User: The target is a bacterial polymer-forming cytoskeletal protein, possibly a single domain of it: MEGTIQTSQDLSIEKTGTVKADIKAASVTVSGALVGNVDSKGVVSITKTGRMVGDVKASRIIIQSGAQYKGSVITNASSAGKKSQQISRKPASVSKTKR

The starting binder is an antibody Fv: VH: QVQLQQSGPGLVKPSGTLSLTCAVSGASIDGGYYNSWVRQSPGRGLEWIGGIHVELPTYYSPSLKSRVTMSVDQPKNQFSLHLTSVTAADTAVYYCARMNYLRSYWGQGTLVTVSS VL: DIQLTQSPSSLSVSVGDRVTITCRASQAAFLALAWYQQKPGKAPKLLLYAVDTLQSGVPSRFSGSGSGTDFTLTISSLQPEDFATYYCQHVDPIRFFGGGTKVEIK

The predicted pose of the binder on its target:
Amino acid sequence: MEGTIQTSQDLSIEKTGTVKADIKAASVTVSGALVGNVDSKGVVSITKTGRMVGDVKASRIIIQSGAQYKGSVITNASSAGKKSQQISRKPASVSKTKR
Amino acid sequence: QVQLQQSGPGLVKPSGTLSLTCAVSGASIDGGYYNSWVRQSPGRGLEWIGGIHVELPTYYSPSLKSRVTMSVDQPKNQFSLHLTSVTAADTAVYYCARMNYLRSYWGQGTLVTVSS
Amino acid sequence: DIQLTQSPSSLSVSVGDRVTITCRASQAAFLALAWYQQKPGKAPKLLLYAVDTLQSGVPSRFSGSGSGTDFTLTISSLQPEDFATYYCQHVDPIRFFGGGTKVEIK
């Protein structure tokens, strides 16, 4: 049985929440913990308390100072996501703003 | 039910190229997984070789990067491994696997022997 | 690159024993740590992901714990089908395995 959350709406993971599932949503905000891939039509935002491990497909990713993130990112800004950028190696506290 | 079926020759000559293919049934190959290869030499542990994704960057093990390539054939729902310039040290059971952070699906394994 | 050191490399144990296997990472691994079971002649089977979450169908006698660089797999009461080799894996685009721990019958 696959852990999959699919919605047409915005999804928010609260500070005390833990989600271990793949997510398809209009946008995703991570203030708690997420393990899984995110396919977002809009923004993925990892707030200062957020911790995420997973691959992200989104229009934009926002990683606030204090957040932790591991994974690969593809944005709609490049066709098909042919990139060598290695955002995924760095702690989210580096706060990459490549958008 | 997702199934992975491996194919390819089990005997390769030294300095040749090891080539294996993994056919995926029960799921699309572009479904958010890294299409990966893992090997296990006799008496040794598991060694991740690399993973190829339909959309995301391909990653190879640093120790094998100079000799390994992977490819995806989306129409056939298959992915492949090529390892060049093989020696006896490359003799191992090779597994294909589809992996994300929550799941993995594995092929049956193929013993590949590098011998004259 | 993260290196994973498992200990012990092998265990000789009896059915019913509590088994503890450790995995130490050279850098903090936080949520990106998994455990695999492998029996001879078979492909590895994912037991736990995200440090402590059991894969569907895995018995509750298996548990995972840890944080930072130190992680543990525990089998609370070993069953005959649990004799196998266990591997930890770091999952951070590059997926390195630990050296393995062989659990054998005493």

Where does it sit?

Advisor: Mostly across the target's strands. The heavy chain (HC) reaches target Asp55, Lys57, Ser72 and Ile74, the light chain (LC) reaches Gln68 and Lys70, and both meet Lys20, Val35 and Val53. Numbering is sequential along each chain, and residues without HC or LC belong to the target. Every structure and every effect on binding here is computed, not measured.

User: What happens on mutating HC arginine 103 to lysine?

Advisor: The mutation is predicted to be neutral. HC Arg103, in CDR-H3, rests against target Glu2, whereas lysine finds no lasting partner and the pose shifts. That contact seems dispensable. The starting design remains the parent, the best design so far, against which each trial is judged.

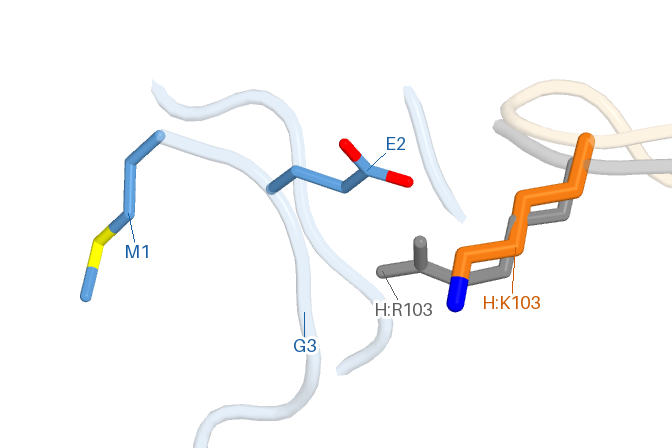
HC arginine 103 to lysine, with the old side chain gray, the new one orange, and target Met1, Glu2 and Gly3 blue. These views use one predicted model apiece and draw its polar contacts as dashes; only those that persist from model to model count as bonds in the text.

User: And HC tyrosine 33 to arginine?

Advisor: This is predicted to be beneficial, and it becomes the parent. The CDR-H1 tyrosine only grazes target Glu2, and arginine holds no stable contact. However, the binder shifts: HC Tyr34 hydrogen-bonds to Ser72, HC Tyr59 leans on Ser72, and LC His90 meets Lys70. The benefit may therefore be indirect.

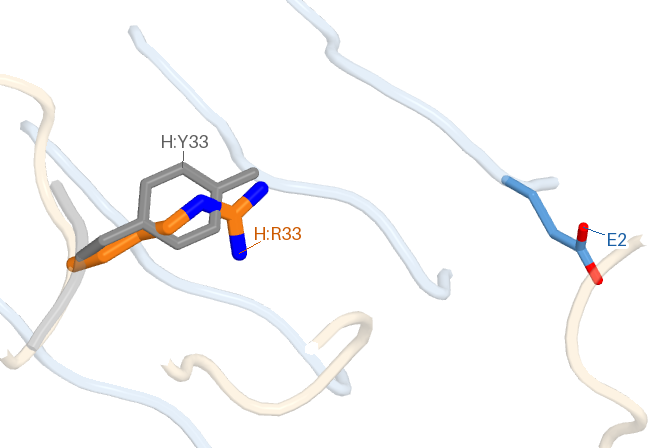
HC tyrosine 33 to arginine, beside target Glu2.

User: What about HC leucine 56 to phenylalanine?

Advisor: Phenylalanine is predicted to be advantageous and is carried forward. In CDR-H2, leucine touches target Asp55, Val73 and Ile74. The ring keeps these and adds Val56, Lys57 and Ser72, probably because its broad face spans the strands better. As the pose adjusts, LC Leu31 reaches Arg51 and HC Tyr34 loses its bond to Ser72.

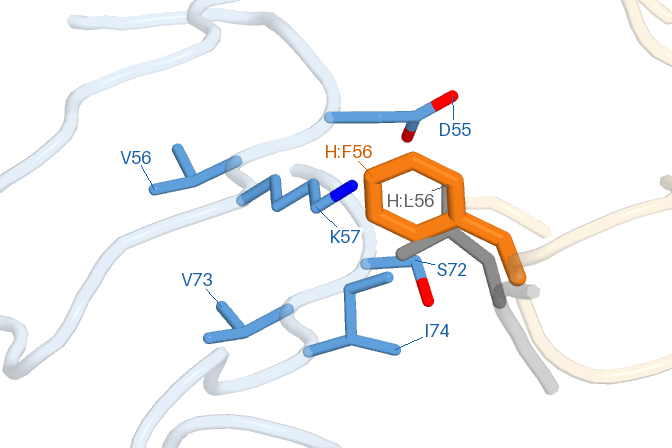
HC leucine 56 to phenylalanine, with target Asp55 to Lys57 and Ser72 to Ile74.

User: How does HC tyrosine 101 to asparagine fare?

Advisor: It is predicted to be damaging, so the parent stands. This CDR-H3 tyrosine lies over target Val53, Gly54 and Asp55 and hydrogen-bonds to Asp55. Asparagine, in a shifted pose, offers only a hydrogen bond to the Val53 backbone. That apparently cannot replace the ring and its hydroxyl, even with a new salt bridge between HC Arg103 and Glu2.

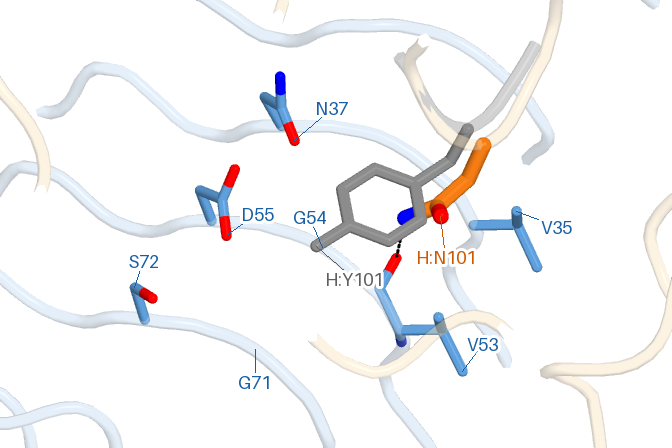
HC tyrosine 101 to asparagine, near target Val53, Gly54 and Asp55.

User: What does LC phenylalanine 30 to glutamine do?

Advisor: The change is predicted to be tolerated, but is not adopted. The CDR-L1 ring covers target Arg51, Val53, Gln68, Tyr69 and Lys70, while glutamine retains only Gln68 and Lys70. The pose moves and LC Leu31 picks up Val53, which may offset the loss.

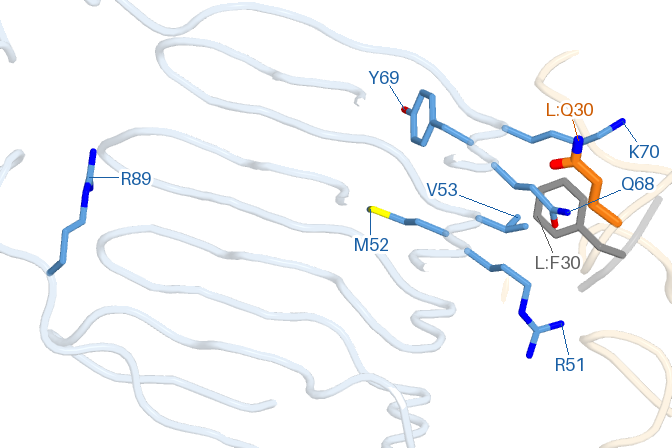
LC phenylalanine 30 to glutamine, with target Arg51, Val53, Gln68, Tyr69 and Lys70.

User: And LC tyrosine 49 to phenylalanine?

Advisor: This trial is predicted to be neutral, leaving the parent unchanged. Either ring at this framework position sits against target Lys20, suggesting that the hydroxyl adds little.

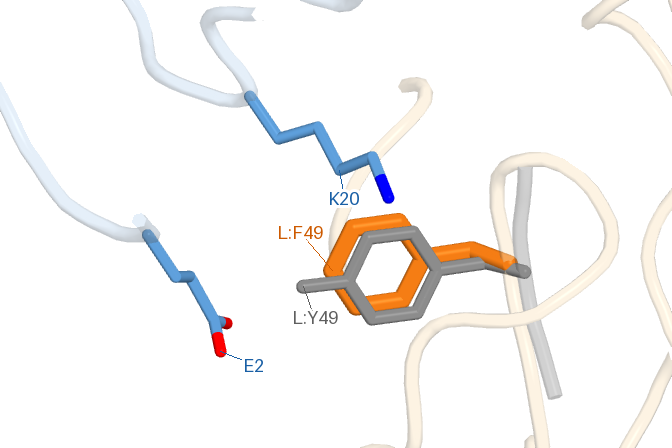
LC tyrosine 49 to phenylalanine, near target Glu2 and Lys20.

User: What comes of LC proline 93 to valine?

Advisor: Valine is predicted to be beneficial and joins the parent. Both residues contact target Gly71 and Ser72 from CDR-L3, and neighbouring LC Asp92 loses a salt bridge to Lys70. The contacts do not explain the gain, though releasing proline's backbone constraint might help the loop settle.

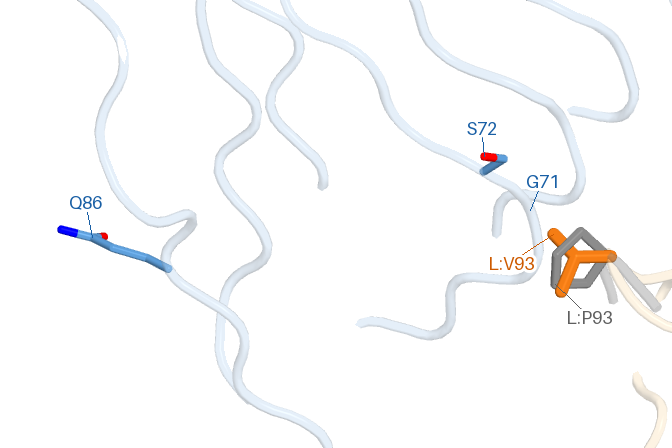
LC proline 93 to valine, beside target Gly71 and Ser72.

User: How about LC aspartate 92 to asparagine?

Advisor: Removing the charge is predicted to be neutral, and the parent keeps aspartate. Both side chains lie against target Lys70 and hydrogen-bond to the Gly71 backbone, so shape and hydrogen bonding seem to matter more here than charge.

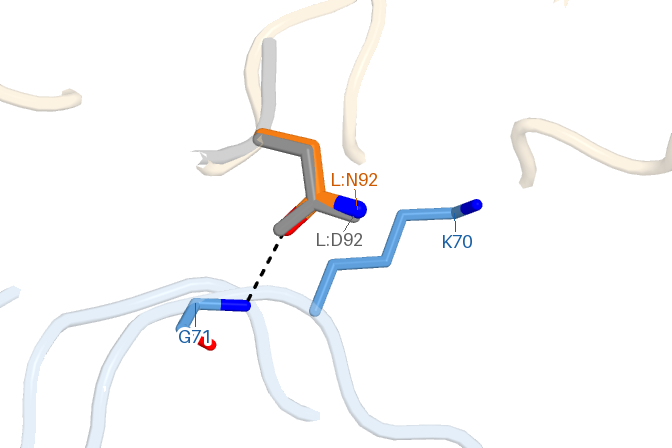
LC aspartate 92 to asparagine, near target Lys70 and Gly71, with the old binder overlaid on the new pose.

User: What happens with LC alanine 32 to glutamine?

Advisor: It is predicted to be deleterious and is dropped. Alanine fits against target Val53 and Lys70, but glutamine keeps only Val53. Despite some gains elsewhere, LC Ala28 loses its backbone hydrogen bond to Lys70, and LC Phe30 leaves Gln68 and Tyr69. The longer side chain plausibly unseats CDR-L1.

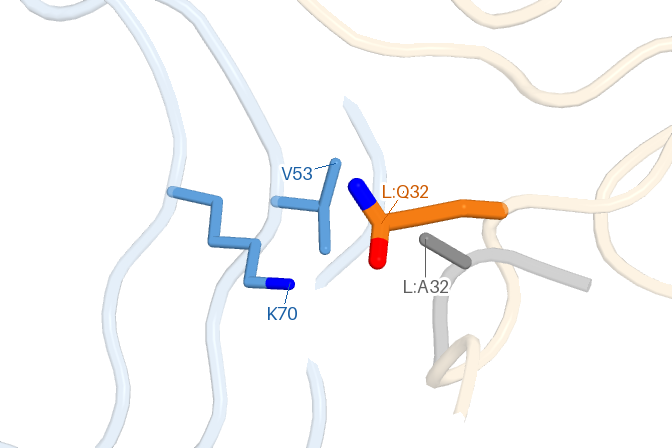
LC alanine 32 to glutamine, with target Val53 and Lys70.

User: And HC arginine 103 to threonine?

Advisor: Threonine is predicted to be tolerated, without displacing the parent. Arginine now touches target Met1, and threonine has no persistent partner, so that contact appears to contribute little.

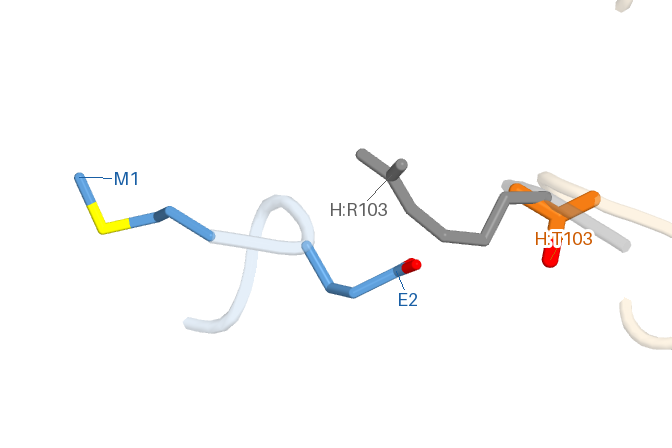
HC arginine 103 to threonine, near target Met1 and Glu2.

User: What about HC arginine 103 to glutamine?

Advisor: This too is predicted to be neutral, and arginine stays. Although longer than threonine, glutamine likewise gives up target Met1 without finding a stable replacement.

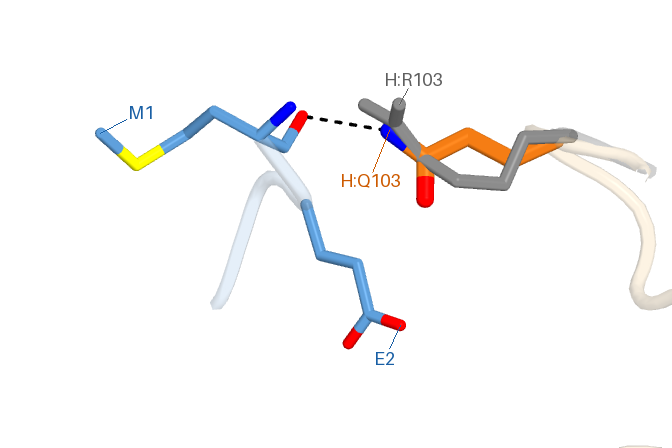
HC arginine 103 to glutamine, near target Met1 and Glu2.

User: How does LC aspartate 92 to tryptophan fare?

Advisor: It is predicted to be severely damaging and is not kept. Tryptophan still touches target Lys70 but loses the hydrogen bond to the Gly71 backbone. Since uncharged asparagine is tolerated, the missing bond or the added bulk is a likelier cause than the missing charge.

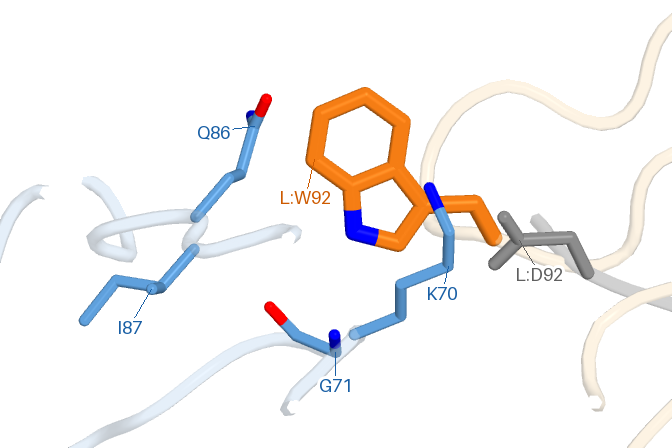
LC aspartate 92 to tryptophan, with target Lys70, Gly71, Gln86 and Ile87.

User: What does LC alanine 50 to tyrosine do?

Advisor: The mutation is predicted to be strongly deleterious, so alanine remains. Either residue contacts target Lys20 and Val35 from CDR-L2. With tyrosine, however, LC Leu31 comes away from Ala33 and Val35, and LC Asp52 loses its salt bridge to Lys20. The ring probably crowds its neighbours out of place.

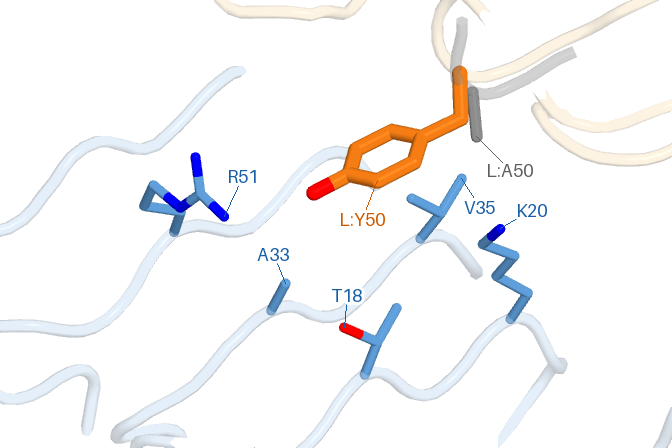
LC alanine 50 to tyrosine, among target Lys20, Ala33, Val35 and Arg51.

User: And HC leucine 102 to proline?

Advisor: Proline is predicted to be damaging, and the parent is retained. Leucine covers target Lys20, Ala21 and Val35, whereas proline touches only Glu2. HC Arg33 gains a salt bridge to Asp22, but HC Tyr101 loses its hold on Gly54 and Asp55. Proline likely both removes nonpolar packing and distorts CDR-H3.

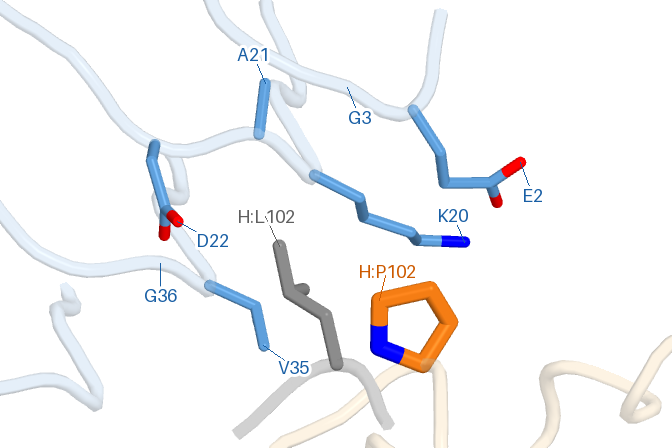
HC leucine 102 to proline, with target Glu2, Lys20, Ala21 and Val35.

User: What comes of HC phenylalanine 56 to valine?

Advisor: This is predicted to be deleterious, so phenylalanine stays. Valine keeps target Ser72 and Ile74 but no longer reaches Asp55, Val56, Lys57 or Val73. HC Tyr34 engages Asp55 instead, apparently without making up the difference. Together with the leucine comparison, this suggests that the position rewards broad coverage.

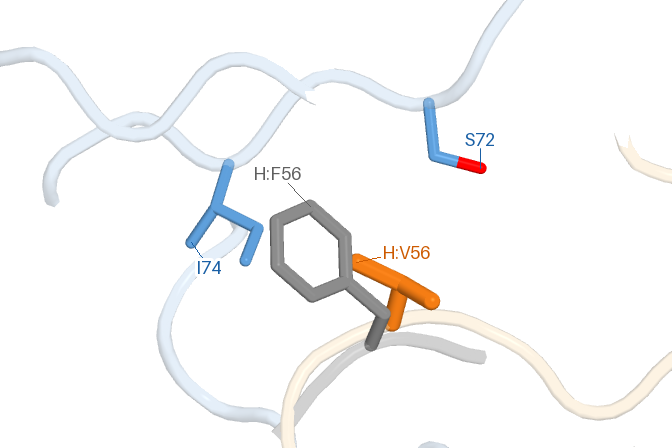
HC phenylalanine 56 to valine, near target Ser72 and Ile74, with the old binder overlaid on the new pose.

User: How about HC arginine 103 to serine?

Advisor: Serine is predicted to be neutral and is not carried forward. It trades arginine's contact with target Met1 for packing and a hydrogen bond at Glu2, with no evident net benefit.

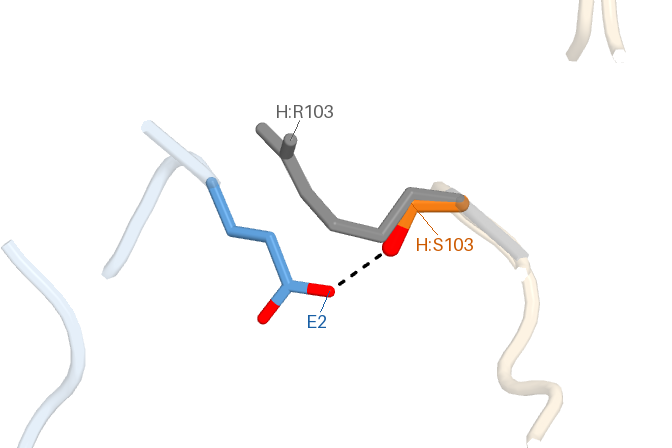
HC arginine 103 to serine, near target Glu2, with the old binder overlaid on the new pose.

User: Which design is best overall?

Advisor: The one combining HC tyrosine 33 to arginine, HC leucine 56 to phenylalanine and LC proline 93 to valine. Together they are predicted to be highly advantageous over the start. The interface is confidently modelled, and in it HC Arg33 forms a salt bridge with target Glu2.

Its sequence is: VH: QVQLQQSGPGLVKPSGTLSLTCAVSGASIDGGRYNSWVRQSPGRGLEWIGGIHVEFPTYYSPSLKSRVTMSVDQPKNQFSLHLTSVTAADTAVYYCARMNYLRSYWGQGTLVTVSS VL: DIQLTQSPSSLSVSVGDRVTITCRASQAAFLALAWYQQKPGKAPKLLLYAVDTLQSGVPSRFSGSGSGTDFTLTISSLQPEDFATYYCQHVDVIRFFGGGTKVEIK

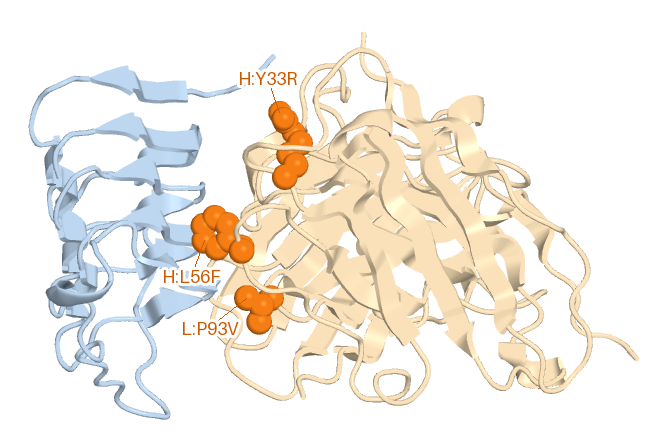
The final complex, with the target pale blue, the binder pale orange and the mutated side chains as orange spheres.

User: What does this target want from a binder?

Advisor: The predictions favor broad side chains laid across its strands: phenylalanine at HC 56 over target Asp55 to Lys57 and Ser72 to Ile74, tyrosine at HC 101 over Val53 to Asp55, and leucine at HC 102 against Lys20, Ala21 and Val35. They also favor small residues at LC 32 and LC 50, and a compact polar one at LC 92 that hydrogen-bonds to the Gly71 backbone. Arginine at HC 33 and valine at LC 93 are preferred, for less certain reasons.

HC 103 accepts varied polar residues, LC 30 accepts glutamine, and LC 49 can do without its hydroxyl. The predictions argue against shrinking HC 56 or HC 101, placing proline at HC 102, or adding bulk at LC 32, LC 50 or LC 92, with the heaviest penalties for large aromatics at the last two.